# Reading a Minibinder Interface Through Its Mutations

The starting design is a 65-residue minibinder whose two helices lie against a largely helical stretch of its target, a helix-turn-helix domain-containing protein from Anaerotignum.

Target sequence: MQALNQRLIELRKDKKLTQAEFASKLNLSRSAVSNYEYGKTDVPDRTVKDICRVFNVNEEWLRTGVGDMYRPPMEKGNELVELVADLVQTDDDFSKQFIIEYLKLSEDEKEVIKKIMRNVKDYL

Starting binder: SNEEKIEEMLLVVLFIAIFSLILAIIKYRRLKRAGREEDREEIAKTARQIRTYRSIIRRAKKALQ

The two are predicted to dock like this:
Amino acid sequence: MQALNQRLIELRKDKKLTQAEFASKLNLSRSAVSNYEYGKTDVPDRTVKDICRVFNVNEEWLRTGVGDMYRPPMEKGNELVELVADLVQTDDDFSKQFIIEYLKLSEDEKEVIKKIMRNVKDYL
Amino acid sequence: SNEEKIEEMLLVVLFIAIFSLILAIIKYRRLKRAGREEDREEIAKTARQIRTYRSIIRRAKKALQ
């Protein structure tokens, strides 16, 4: 895909890698990377997924250009896990029940709650 | 997306911690005003919960920046 090959070049340059270095991290030949970047061959779906896994890239961005180039740092996900653990370990019936009731909500109901939270979070 | 879902869950955690903190502060003040010796352990537990909720709030806010 023409736009995907341009975003592949952008990713490699942002990482400050040569084609050979980029290929090595993906277990590809340099010539394969060159062909992908110049649009001579389509990037296989598995290769797109490998790129995203290796470089922590947002797959939607690579395929379509929408969103940020990179996924959020893995630190955010680890922090979430730690915060949930701390919350549960407080042994507080209110917080536990709040979690349960939120999870029971339909997706539409959750979206209303999340919209309110997003709109007020900057005032906290 | 995956990052969007992580951020949404951080928001849920943040709000649960805020509501829990408010309720814990109310409970703490009620127990302190009563001044009963039998409430000593519950006061200590509630104080620990308050510290934990404040820590969760601070860390969740930082992670959402």

All structures and effects on binding described here come from computed models of the complex and assessments of their interfaces, not from measurements.

The binder's first helix lays V12, F15, I16 and F19 along a mostly hydrophobic target surface that includes L87, F94, F98, Y102 and M117. Its second helix places Y53 and I56 against target L87 and its neighbors. Salt bridges flank this core, linking binder E8 to target K114 and R118, and binder R59 to target E79 and D86. This design is our first incumbent, the best so far, on which new mutations are made and against which they are judged.

## V12P + R59I

Problem: Is V12P + R59I tolerated without loss of affinity?

Solution: No, predicted affinity falls, and the incumbent stays. In the first helix, position 12 keeps target Y102 but trades M117 for K114, while binder F15 shifts from target V120 and L124 toward F98. In the second helix, I59 touches target R53 and L83 but cannot keep arginine's salt bridges to E79 and D86. Proline's tendency to distort helices or the lost charge pairing could each be responsible.

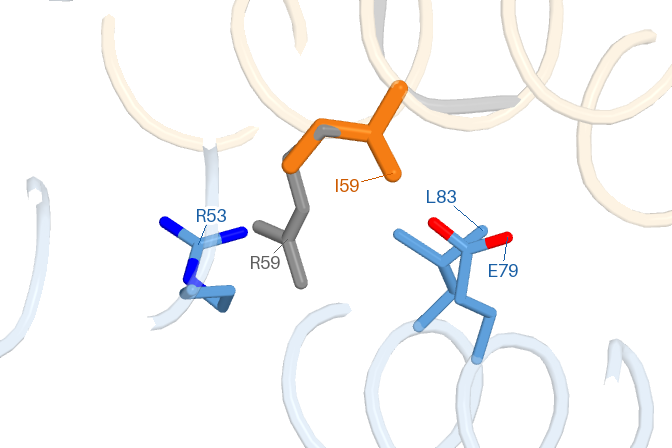
R59I with target R53, E79 and L83, the old binder laid onto the new pose; the old side chain is gray, the new one orange and target residues blue. Throughout, dashed lines are the polar contacts of just the one model drawn; a bond that most other predictions lack is treated as absent in the text.

## V12L + F15K + I16M

Problem: Before V12L + F15K + I16M goes on the order sheet, does it hurt binding?

Solution: Yes, predicted binding suffers badly, and the design is dropped. The binder cannot be placed reliably, so its new contacts are unknown. In the incumbent, all three first-helix positions face hydrophobic surface, with F15 against target M117, V120 and L124. Burying a charged lysine there is plausibly costly, although the other mutations may contribute.

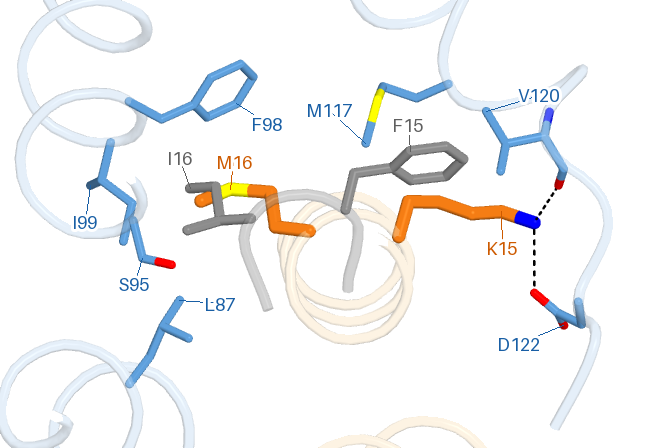
I16M and F15K with target L87, S95, F98, I99, M117, V120 and D122.

## V12Y + I18V + Y53R

Problem: Does V12Y + I18V + Y53R make this a better binder?

Solution: No, it is predicted to be a far worse one, and we keep the incumbent. Y12 retains target Y102 and M117, while the shorter V18 loses target L124. Binder R53 still hydrogen-bonds to target T90 and forms a salt bridge with D92, but gives up L87. Lost hydrophobic contact or crowding at position 12 may outweigh the new charge pair.

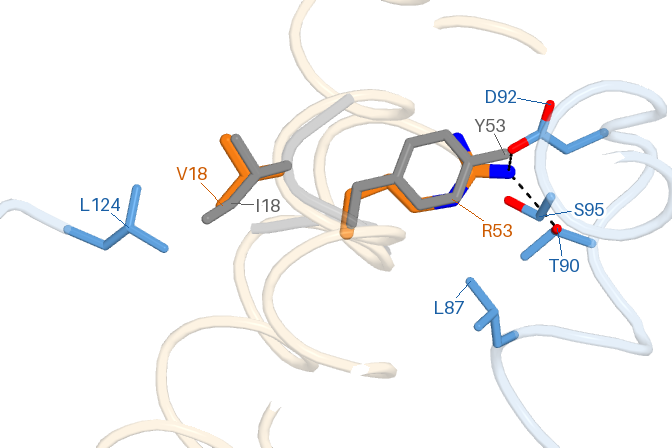
Y53R and I18V with target L87, T90, D92, S95 and L124.

## K5R + F19L

Problem: Can the binder take K5R + F19L without losing affinity?

Solution: Yes, predicted affinity is about unchanged, so the incumbent stands. Neither side chain at position 5 holds a steady contact with the target. Further along the first helix, L19 reaches target F94 and F98 as phenylalanine does, suggesting that this patch does not require an aromatic partner.

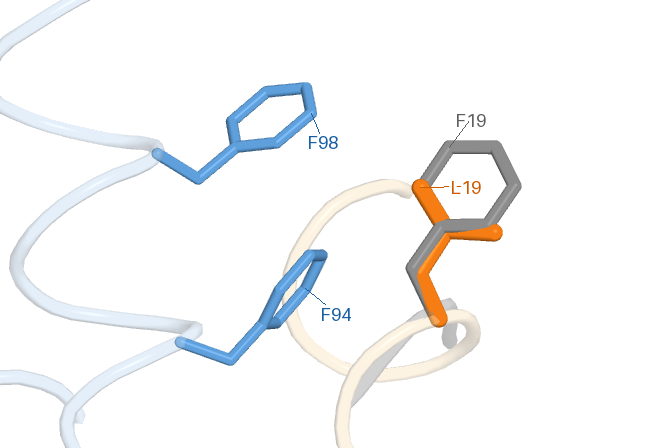
F19L with target F94 and F98.

## L14M

Problem: Before we order L14M, does it hurt binding?

Solution: No, it is essentially neutral in the prediction, and it is not adopted. L14 in the first helix rests against L124, the target's last residue, whereas methionine only grazes target K121 and L124. This peripheral contact seems to contribute little.

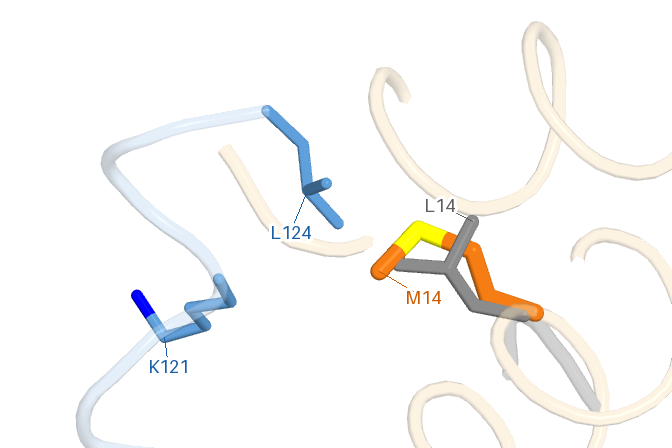
L14M with target K121 and L124.

## I16Y

Problem: Does I16Y make a better binder?

Solution: No, the modelled binder is far worse, and the mutation is discarded. I16 sits mid-interface among target L87, S95, F98 and I99. Tyrosine adds a hydrogen bond to S95 but loses I99. Despite some new contacts elsewhere, binder V12 also loses target M117. The likely reading is that the ring is too bulky for this site and disturbs the surrounding fit by more than a hydrogen bond can repay.

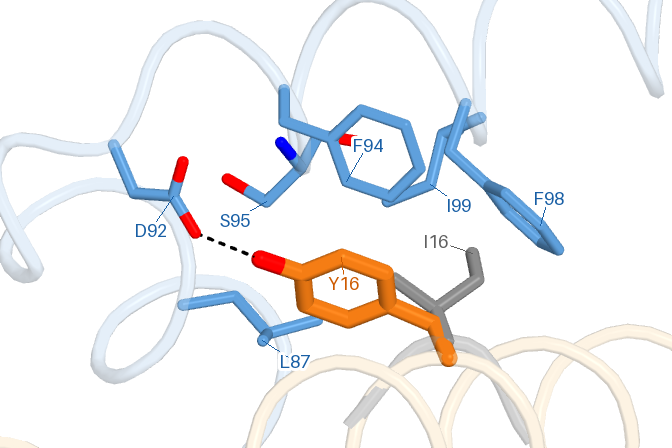
I16Y with target L87, D92, F94, S95, F98 and I99.

## F15L + I16A

Problem: Is F15L + I16A tolerated without loss of affinity?

Solution: Yes, and predicted affinity even improves, making this the new incumbent. L15 keeps target M117 and gains F98 while releasing V120 and L124. A16 keeps target S95 and F98 but no longer reaches L87 or I99. New hydrogen bonds join binder E8 to target Y102 and binder S20 to target D92. Smaller side chains may let the first helix settle more snugly, though this design cannot tell us which mutation deserves the credit.

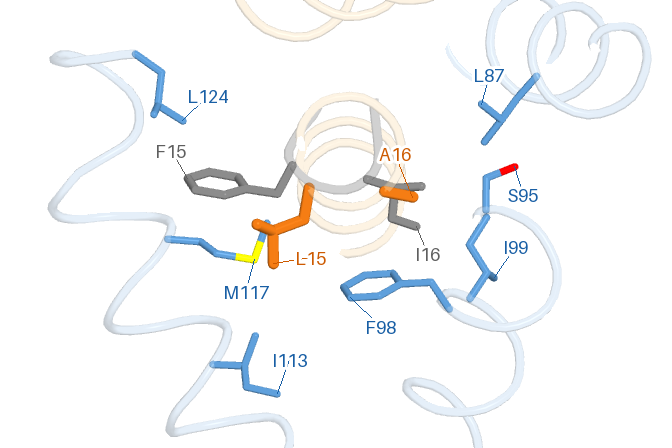
I16A and F15L with target L87, S95, F98, I99, I113, M117 and L124.

## I26R

Problem: If I put I26R on the order sheet, does binding suffer?

Solution: No, computed binding is about the same, and the incumbent remains. Position 26 lies beyond the first helix's contact stretch, and neither isoleucine nor arginine steadily touches the target. That probably explains why a new charge matters so little here.

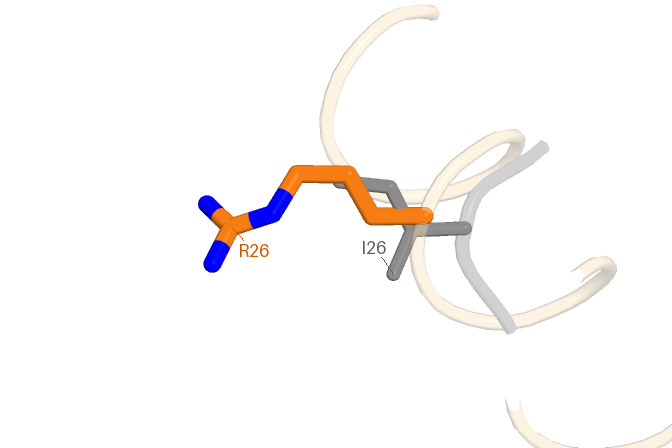
I26R, with no target residue close enough to be drawn.

## Y53F

Problem: Does Y53F make this binder a better one?

Solution: Yes, the prediction says it does, and it becomes the incumbent. Phenylalanine preserves the ring's contacts with target L87, T90 and D92, giving up the hydroxyl's hydrogen bond to D92. Binder A16 also gains target I99, while binder L11 loses target K121. A polar group must shed water to enter an interface, and this hydroxyl's bond may not cover that cost.

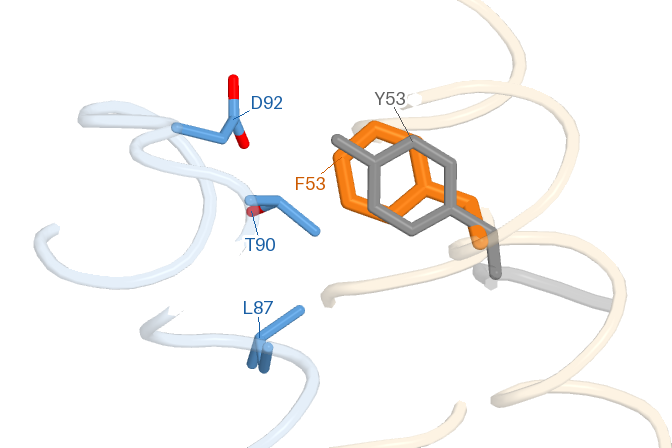
Y53F with target L87, T90 and D92.

## R40E + T46I

Problem: Does affinity survive R40E + T46I?

Solution: Yes, modelled affinity hardly moves, and neither mutation is kept. Both second-helix positions lack steady target contacts before and after, so the reversed charge and the lost hydroxyl appear to leave the interface alone.

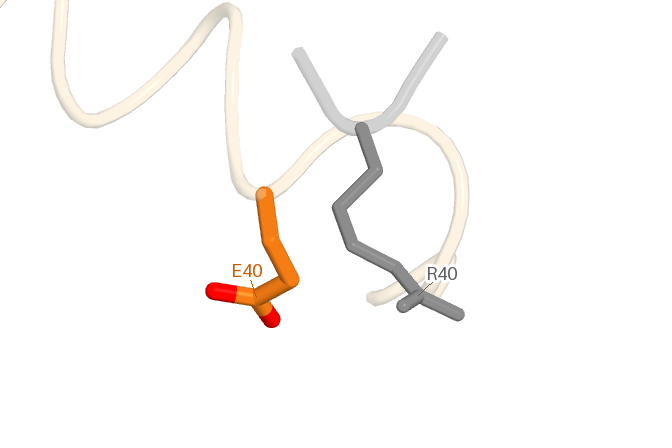
R40E, with no target residue near enough to show.

## E3P

Problem: Before I order E3P, tell me: does it hurt binding?

Solution: No, it is predicted to be essentially neutral, and the incumbent stays. Binder E3 forms a salt bridge with target K76, whereas proline has no steady partner. An exposed salt bridge may be worth little, and proline is generally easier to accommodate at the start of a helix, as here, than in its middle.

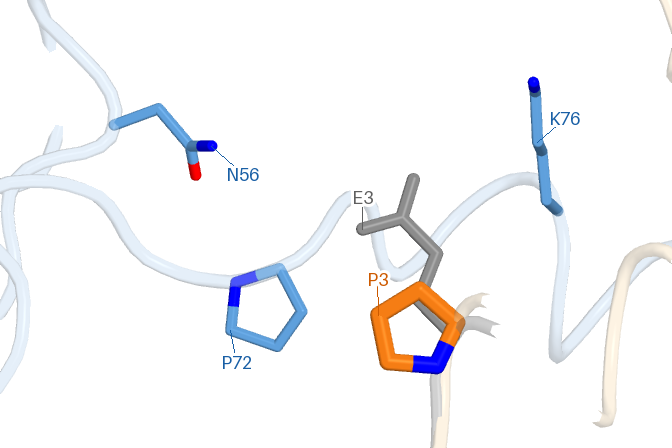
E3P with target N56, P72 and K76.

## F19I + I56L

Problem: Does F19I + I56L give us a better binder?

Solution: No, it is hardly different in the prediction and is not carried forward. I19 retains target F94 and F98, and L56 in the second helix retains target L83 and L87 while losing D86. The binder's N-terminal end gains contacts with target P72 and P73, but binder A16 loses target I99 and binder F53 loses target L87. These hydrophobic swaps seem to redistribute contact with little net effect.

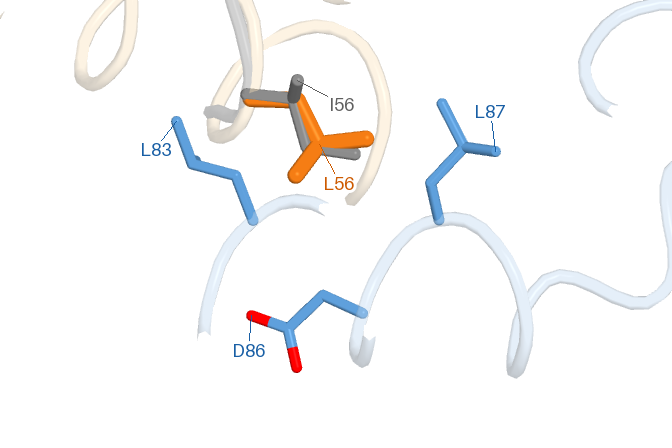
I56L with target L83, D86 and L87.

## K32R

Problem: Is K32R tolerated without loss of affinity?

Solution: Yes, with predicted affinity about unchanged, so the incumbent holds. The swap conserves a positive charge late in the first helix, where neither side chain steadily engages the target.

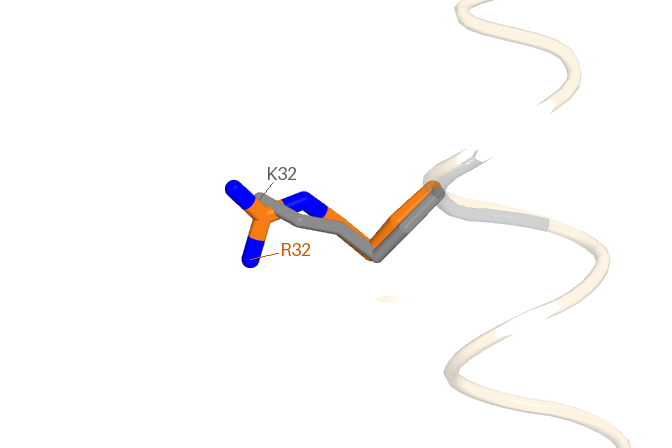
K32R, with no target residue close enough to appear.

## E3P + L15F + K32R

Problem: Before E3P + L15F + K32R goes on the order sheet, does it hurt binding?

Solution: No, it actually helps predicted binding, and this design becomes the incumbent. F15 keeps target F98 and M117 and regains V120 and L124. P3 exchanges the salt bridge to target K76 for contact with P73, and R32 remains without a partner. Binder V12 also gains target F98, and binder S20 hydrogen-bonds to the backbone of target S95.

Since E3P and K32R are each neutral alone, the restored ring is the likeliest contributor, spanning more hydrophobic surface than leucine. That also hints that the earlier gain from F15L + I16A comes from the alanine.

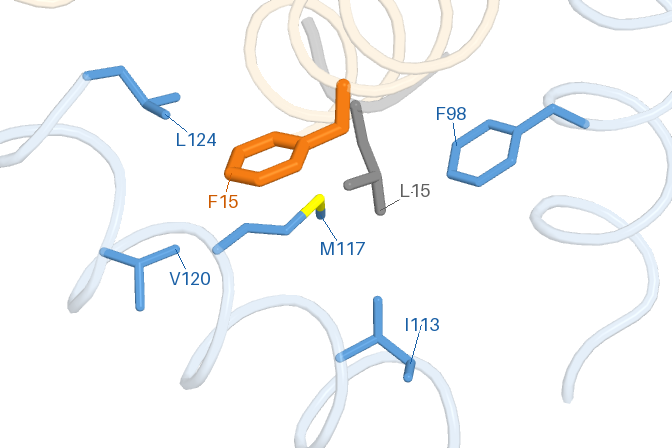
L15F with target F98, I113, M117, V120 and L124.

## A16K + L23R + L64F

Problem: Does A16K + L23R + L64F improve the binder?

Solution: No, it is predicted to be far worse and is set aside. The model finds no trustworthy arrangement, leaving only the old contacts to reason from. Binder A16 fits against target S95 and F98, L23 against target F94, and L64, at the end of the second helix, against target K121. Long, charged side chains at 16 and 23 probably suit the aromatic patch poorly, but no single mutation can be blamed.

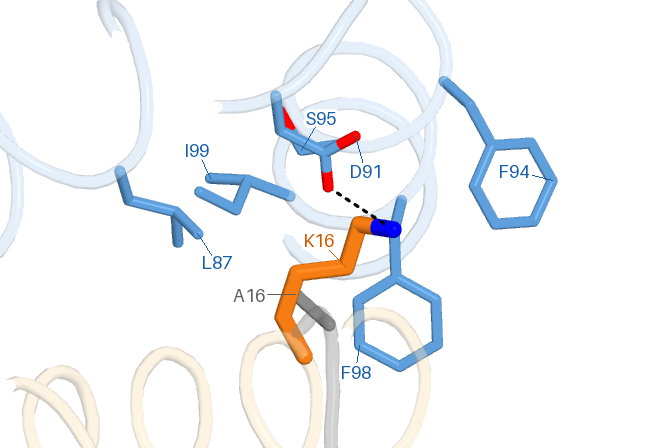
A16K with target L87, D91, F94, S95, F98 and I99.

## E7D + V12M + T52N

Problem: Can the binder take E7D + V12M + T52N without losing affinity?

Solution: No, computed affinity drops, and the incumbent is retained. Position 7 switches its salt bridge from target R118 to K76. M12 keeps target I99 and Y102 but loses F98, and nearby binder M9 loses target L103. In the second helix, N52 keeps its contact with target T90 and adds a hydrogen bond to it. A poorer hydrophobic fit around position 12 is one plausible cause, though the mutations are not separated.

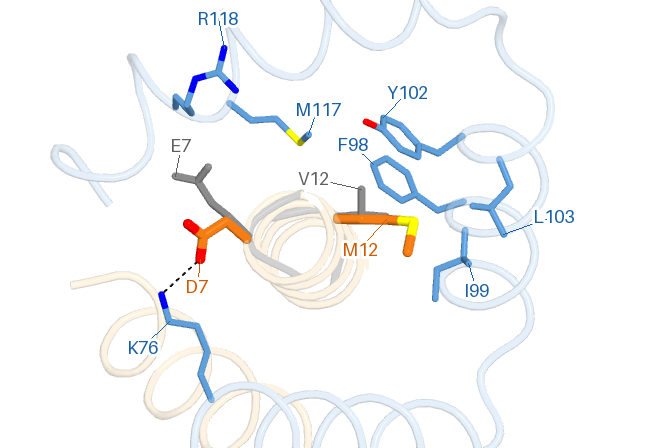
V12M and E7D with target K76, F98, I99, Y102, L103, M117 and R118.

## P3E + R32K + R40E

Problem: Before we order P3E + R32K + R40E, does it hurt binding?

Solution: No, the predicted effect is essentially neutral, and the incumbent stays. Position 3 moves from target P73 to P72, with its new negative charge near target D68. Positions 32 and 40 have no steady contacts either way. Undoing E3P and K32R costs little here, which strengthens the case that F15 supplies the gain over leucine.

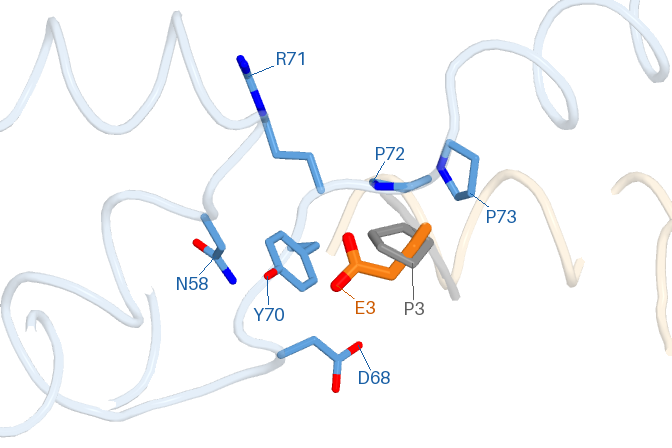
P3E with target N58, D68, Y70, R71, P72 and P73.

## The final design and what this target wants

The best design is the one produced by E3P + L15F + K32R. It differs from the start by E3P + I16A + K32R + Y53F and is predicted to bind far better, with a confidently modelled interface.

Final binder: SNPEKIEEMLLVVLFAAIFSLILAIIKYRRLRRAGREEDREEIAKTARQIRTFRSIIRRAKKALQ

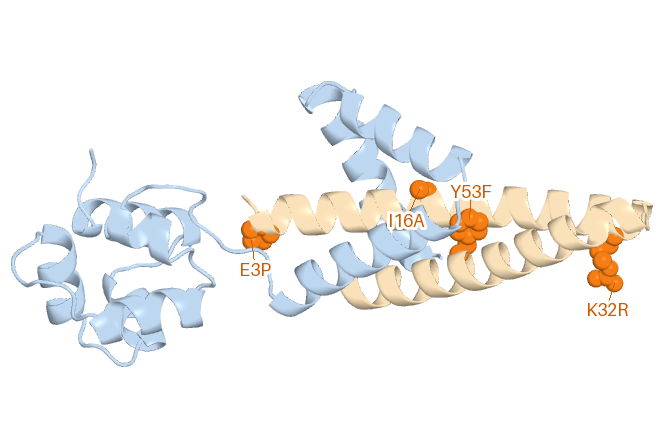
The whole final complex, with the target pale blue, the binder pale orange and the side chains that differ from the start as orange spheres.

The predictions favor a hydrophobic first-helix face with well-matched side-chain sizes. Phenylalanine at binder position 15 spans target F98, M117, V120 and L124, while a small alanine at 16 sits against target S95 and F98. Valine is the safest choice at 12, facing target F98, I99 and Y102: every design replacing it fares worse, though always alongside other mutations. Position 19 appears to accept phenylalanine, leucine or isoleucine against target F94 and F98.

On the second helix, the models prefer phenylalanine to tyrosine at 53, beside target L87, T90 and D92, and accept isoleucine or leucine at 56. The best design also retains salt bridges from binder E8 to target K114, K45 to target D91, and R59 to target E79 and D86, although their individual worth is untested. The mutations tried at binder positions 3, 5, 14, 26, 32, 40 and 46 seem to matter little.

The predictions argue most directly against a bulky tyrosine at 16. With less certainty, because the mutations come in groups, they also argue against proline at 12 and positive charges at 15, 16, 23 or 53. On this target, they favor a close hydrophobic fit over an extra polar bond gained at that fit's expense.